User: The target is the chromosome segregation protein ParM from Pectobacteriaceae: MRISKNQRNVLFLLYAIEQKKGHQHFVTATALFSMISRNRSTTLYTNHLRTSCHTLHKNGFFEQYRDEQLKLSYALTEQGRLAALTIYNETAKNPS

The starting design is a 64-residue minibinder: SKEEKDLARFFKDQGKFLDAFEVVIEEQVDDPKSPSMQALRNAAGNFFDALQAVLARRAAKAAQ

A model of the two together, with the target as the first chain:
Amino acid sequence: MRISKNQRNVLFLLYAIEQKKGHQHFVTATALFSMISRNRSTTLYTNHLRTSCHTLHKNGFFEQYRDEQLKLSYALTEQGRLAALTIYNETAKNPS
Amino acid sequence: SKEEKDLARFFKDQGKFLDAFEVVIEEQVDDPKSPSMQALRNAAGNFFDALQAVLARRAAKAAQ
Repeated sequence: MRISKNQRNVLFLLYAIEQKKGHQHFVTATALFSMISRNRSTTLYTNHLRTSCHTLHKNGFFEQYRDEQLKLSYALTEQGRLAALTIYNETAKNPS
Repeated sequence: SKEEKDLARFFKDQGKFLDAFEVVIEEQVDDPKSPSMQALRNAAGNFFDALQAVLARRAAKAAQ
């Protein structure tokens, strides 16, 4: 299944954070939204990001969590981590 | 080489992004307009620019 550019970017961000932390880390939708929409600088990223995160959760790449204040957060599942690892390795490879 | 420079930028900007992200987490910022969230947004943009530079060079090499 092909991952959209938005889905790639979200997976990539969560993986980079998890790699730094050394364990699974939940990131709020607000933080994810700010990071992705700002970088793209195109109209309508609001709905595209929500759709991308919903699709990644539906397809088993994300865990979803709501705290006592109903703030939505996401983290990688094991399947999502494997997908993100592939992307990260392609990006972080040493030049040949 | 140019590829090594792109990769070095990528790792540098990754670190800056992660540092900015830690600030947002520690301050528990939920406001998109706050200075720490704006700093995170800018660092993430630079990180994505570095990622794009690596991917673009690799795509150009593959199309030689």

Where does it sit?

Model: Its two helices cover a mostly helical ParM surface, where hydrophobic Phe12, Leu13, Ile17, Met35 and Tyr88 lie among charged residues such as Lys21, Arg38 and Glu90. All structures and outcomes here are computed predictions, not measurements.

User: What happens with the binder mutations E3D and L18R?

Model: In the first helix, Glu3 touches target Pro95, and Leu18 rests against target Ala16, Ile17 and Lys20. Predicted affinity falls. The variant has no reliable placement, so its contacts are unknown. A charge may be unwelcome beside target Ala16 and Ile17, but neither mutation is tested alone. The start remains the reference, the best design so far.

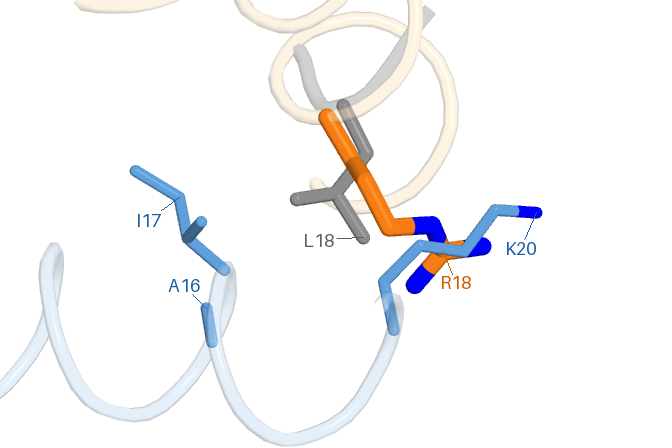
L18R laid onto the earlier pose near target Ala16, Ile17 and Lys20, with the old side chain gray, the new one orange and target residues blue. Here and below, any dashes link polar atoms that lie close in one sampled model; only those that persist from model to model count as bonds in the text.

User: What about L40Y?

Model: Leu40, in the binder's second helix, lies against target Met35. The mutation is predicted to impair binding. No dependable pose emerges, so it is only an inference that tyrosine is too bulky for this spot.

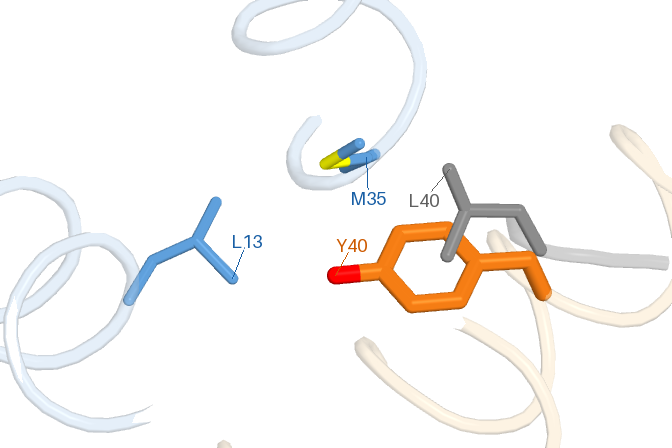
L40Y beside target Leu13 and Met35.

User: And M37L?

Model: Binder Met37 meets target Ala31 and Ser34. With leucine, the design is less likely to bind, by the model. Its position on ParM is uncertain; perhaps a branched side chain fits less easily than flexible methionine. The start is still the reference.

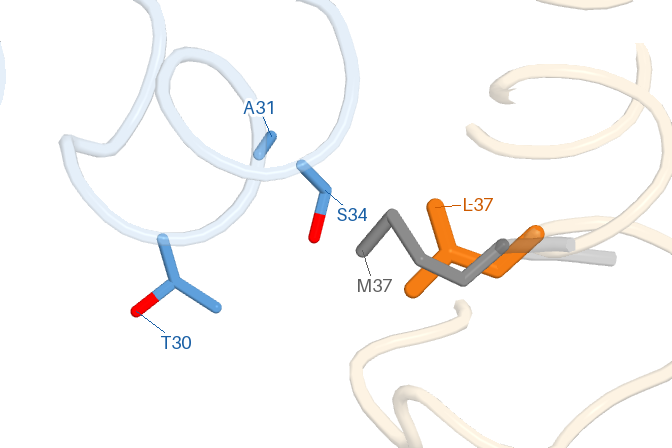
M37L with target Thr30, Ala31 and Ser34.

User: How do E4Y and R41Q fare together?

Model: Binder Glu4 only grazes target Pro95, while Arg41 lies against target Arg38. Predicted affinity rises sharply, and this variant becomes the reference.

Tyr4 settles against Pro95. Gln41 touches target Ser34 and Arg38 and hydrogen-bonds to the Ser34 backbone, while binder Asp30 gains contacts with target Thr28 and Thr30. Removing a positive charge beside Arg38 plausibly helps, as may a ring against proline, but the credit cannot be divided.

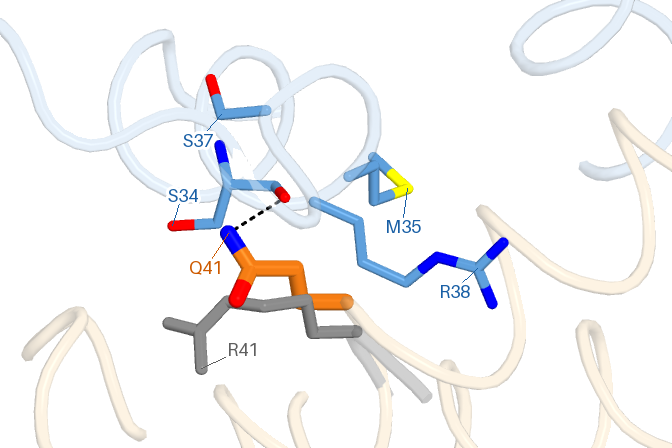
R41Q among target Ser34, Met35, Ser37 and Arg38.

User: What does Y4W do?

Model: It replaces the tyrosine resting on target Pro95, and predicted binding is reduced. Trp4 contacts target Leu85 instead, the binder shifts, and its Phe10 loses target Phe12 and Tyr88. The larger ring may favor a placement that suits the rest of the helix less well. Tyr4 stays.

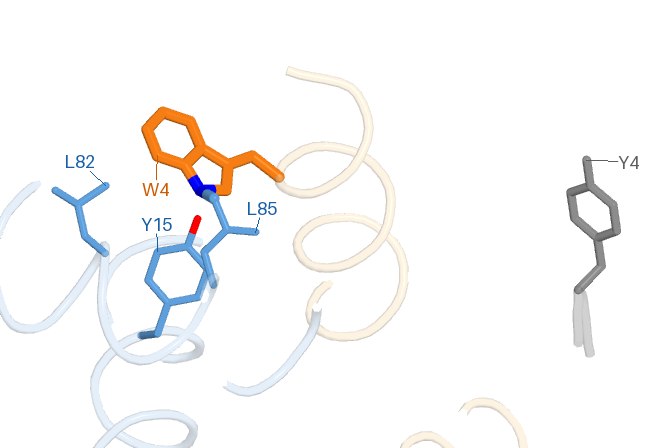
Y4W near target Tyr15, Leu82 and Leu85, with the old binder laid onto the new pose.

User: What about F48L?

Model: Phe48, in the binder's second helix, contacts target Asn9, Leu13 and Ile36. The mutation is predicted to be advantageous and joins the reference. Leucine keeps the same partners, so the contacts do not explain the gain; a smaller hydrophobic group may simply fit more comfortably.

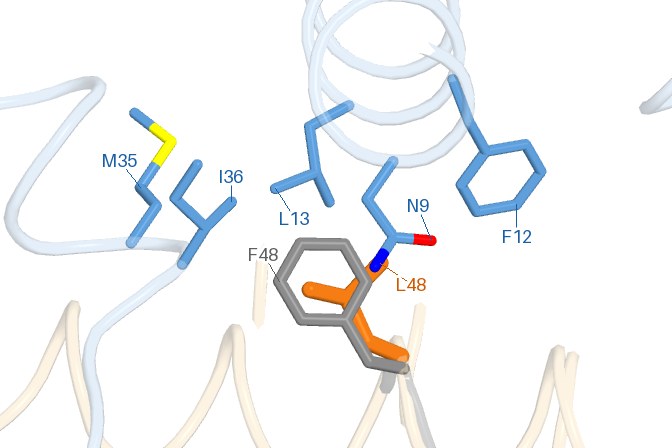
F48L amid target Asn9, Phe12, Leu13, Met35 and Ile36.

User: And I25E with L51R?

Model: Binder Ile25 brushes target His25, and Leu51 sits against target Phe12 and Thr91. Predicted binding is improved, so both mutations are carried forward.

Glu25 hydrogen-bonds to His25. Arg51 retains leucine's partners and adds a salt bridge to target Glu90, though it approaches the like-charged target Arg8. Arginine's long stem can stand in for a hydrophobic side chain while its tip pairs with an acid. Either new polar contact could account for the gain.

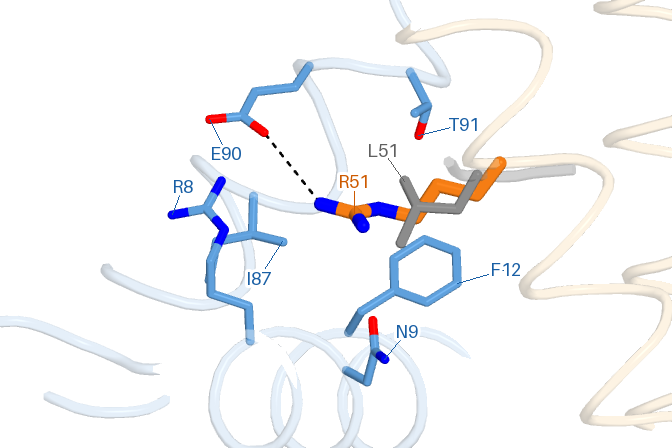
L51R with target Arg8, Phe12, Glu90 and Thr91.

User: What comes of Q14E and E25D?

Model: Binder Gln14 leans on target Tyr88 and hydrogen-bonds to it, while Glu25 bonds to target His25. Predicted binding is essentially unchanged, and the reference stands. Both hydrogen bonds survive, and Asp25 adds a salt bridge to target Lys21, but binder Asp30 loses some contact with target Thr28 and Thr30. These differences may offset one another.

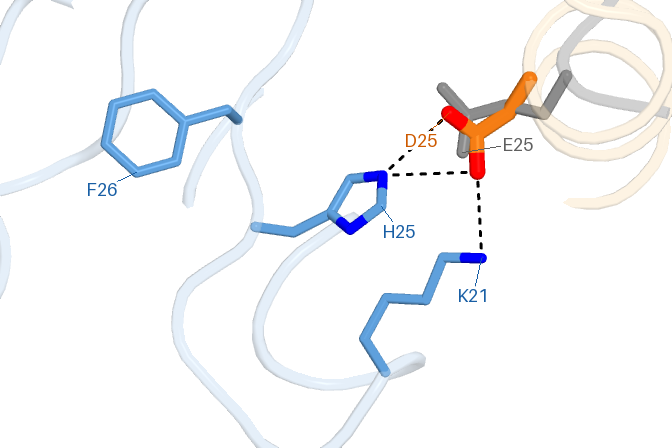
E25D beside target Lys21, His25 and Phe26.

User: How does L40T fare?

Model: This replaces the leucine lying on target Met35. Predicted affinity falls steeply, so Leu40 stays. Threonine still reaches Met35, but binder Phe21, Gln41 and Asn42 lose contacts with target His25, Ser37 and Arg38, respectively. Taken with L40Y, this suggests a need for a medium-sized hydrophobic side chain, with threonine too short and polar.

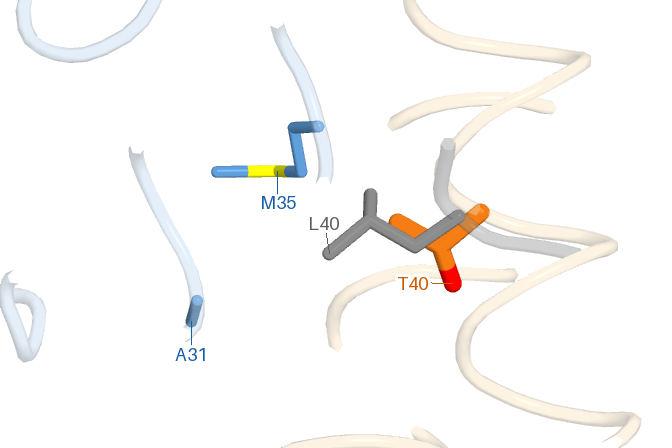
L40T next to target Ala31 and Met35.

User: What about N46E?

Model: In the reference, binder Asn46 hydrogen-bonds to target Arg38. The mutation is predicted to be tolerated, without a gain, and is not kept. Glu46 forms a salt bridge with Arg38, while binder Asn42 loses its hydrogen bonds to that arginine. One interaction seems to be traded for another.

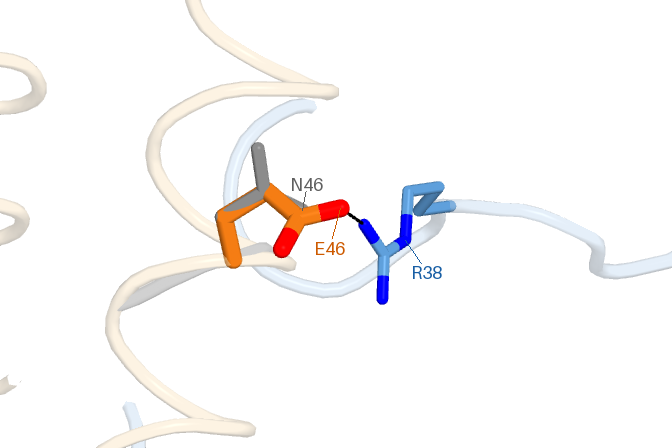
N46E with target Arg38.

User: And P32N with N46D?

Model: Pro32, in the binder's loop, rests on target Thr30, and Asn46 bonds to target Arg38. Predicted affinity holds about level, leaving the reference in place. Asn32 only skims target Thr30 and Ser34. Asp46 pairs with Arg38, but binder Asn42 and Asp30 lose some hydrogen bonding. Again, the salt bridge may merely compensate for losses nearby.

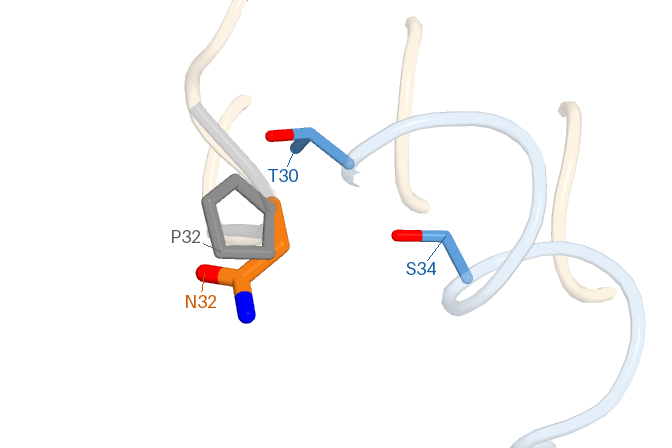
P32N near target Thr30 and Ser34.

User: What does E22D do?

Model: Binder Glu22 forms a salt bridge with target Lys21. By the model, the variant is about as likely to bind as the reference, which stays. Asp22 reaches both target Lys20 and Lys21, and binder Asp19 also pairs with Lys20. Either acid appears to serve, and extra salt bridges may add little where water competes for the charges.

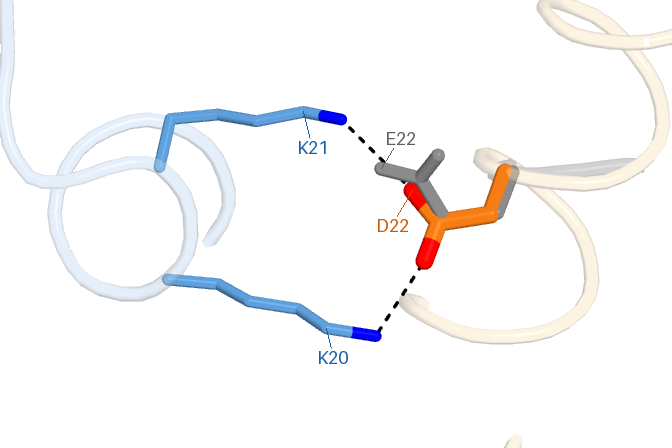
E22D alongside target Lys20 and Lys21.

User: How about L18I and R58E?

Model: Binder Leu18 touches target Ile17 and Lys20. Arg58 hydrogen-bonds to the target backbone at Glu90, Thr91 and Lys93, and lies along Thr91, Asn94 and Pro95. Predicted binding is about the same, and neither mutation is adopted.

Ile18 keeps leucine's partners, Glu58 makes no lasting contact, and binder Glu22 gains a salt bridge to target Lys20. Arg58 may matter less than its contacts suggest, unless the other changes mask its loss.

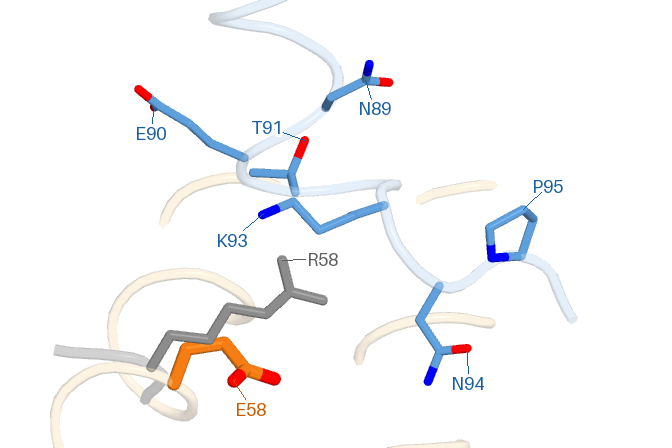
R58E near target Glu90, Thr91, Lys93, Asn94 and Pro95.

User: What happens with F21L and L55M?

Model: Binder Phe21 spans target Ile17, His25, Val27 and Met35, while Leu55 meets target Glu90 and Thr91. The pair is predicted to be tolerated but does not displace the reference. Leu21 retains Ile17 and Met35, Met55 keeps the old partners, and binder Arg51 gains a hydrogen bond to Thr91. Covering Ile17 and Met35 may be the main job of binder position 21.

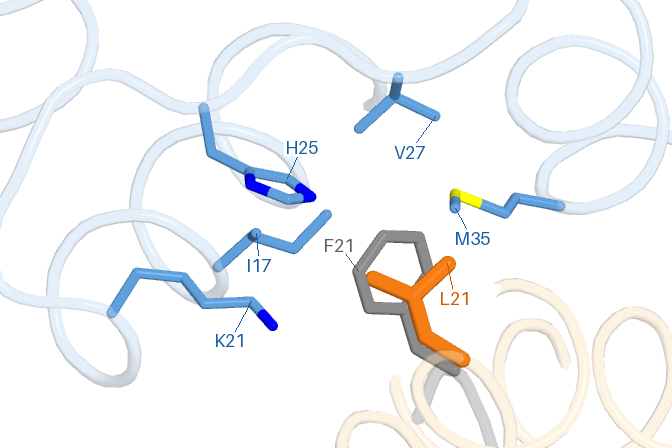
F21L among target Ile17, Lys21, His25, Val27 and Met35.

User: And F17E with L18V?

Model: Binder Phe17 nestles against target Leu13, Ile17 and Met35, and Leu18 against target Ile17 and Lys20. The combination is predicted to be severely damaging and is dropped.

Glu17 finds no stable partner, and Val18 keeps only Lys20. The binder shifts, with its Phe10 and Phe11 leaving target Ala92. Swapping an aromatic ring for a charge over a hydrophobic patch is the likeliest cause, although the shorter valine may contribute.

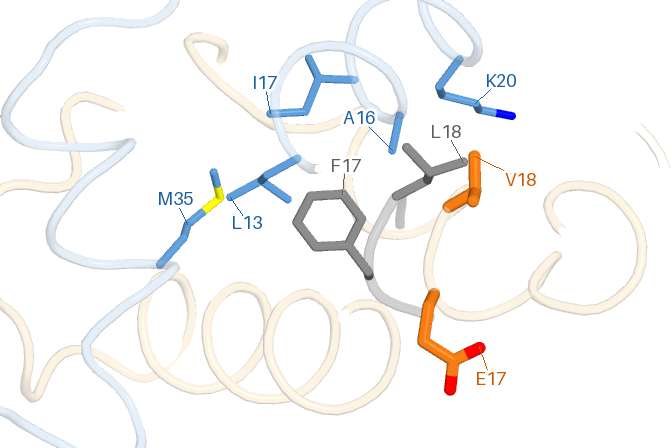
F17E and L18V with target Leu13, Ala16, Ile17, Lys20 and Met35.

User: What about Q14I and E25L?

Model: Binder Gln14 and Glu25 hydrogen-bond to target Tyr88 and His25, respectively. Predicted binding is reduced, and the reference holds. Ile14 hardly reaches Tyr88, and Leu25 only grazes target Lys21 and His25. Neither side chain can hydrogen-bond, whereas the tolerated Q14E and E25D variant keeps both bonds, so at least one probably matters.

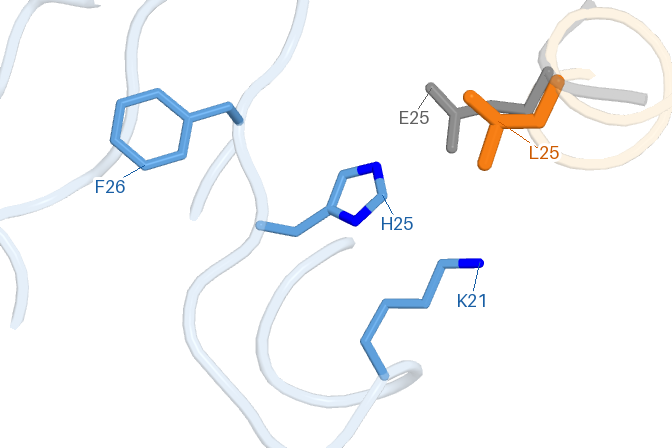
E25L beside target Lys21, His25 and Phe26.

User: Which design is best overall?

Model: The variant carrying E4Y, I25E, R41Q, F48L and L51R, whose predicted binding is greatly improved over the start: SKEYKDLARFFKDQGKFLDAFEVVEEEQVDDPKSPSMQALQNAAGNFLDARQAVLARRAAKAAQ

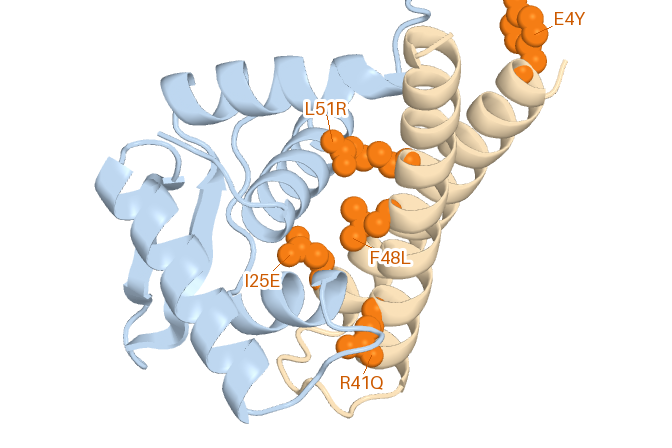
The final complex, with the target pale blue, the binder pale orange and side chains that differ from the start as orange spheres.

User: What does this target want from a binder?

Model: The predictions favor a hydrophobic center, with binder Phe10, Phe17, Leu18, Phe21, Leu40, Phe47 and Leu48 covering target Phe12, Leu13, Ile17, Met35 and Tyr88. Fit appears important: leucine is preferred to tyrosine or threonine at binder position 40 and to phenylalanine at 48, and methionine to leucine at 37.

Around that center, they favor hydrogen-bonding side chains at binder positions 14 and 25, glutamine at 41 beside target Arg38, and arginine at 51 near target Glu90, though this evidence comes from paired mutations. Additional salt bridges from binder positions 22 and 46 bring no predicted gain.

They argue against tryptophan in place of binder Tyr4 and, less conclusively, against charges at 17 or 18 and making both 14 and 25 hydrophobic.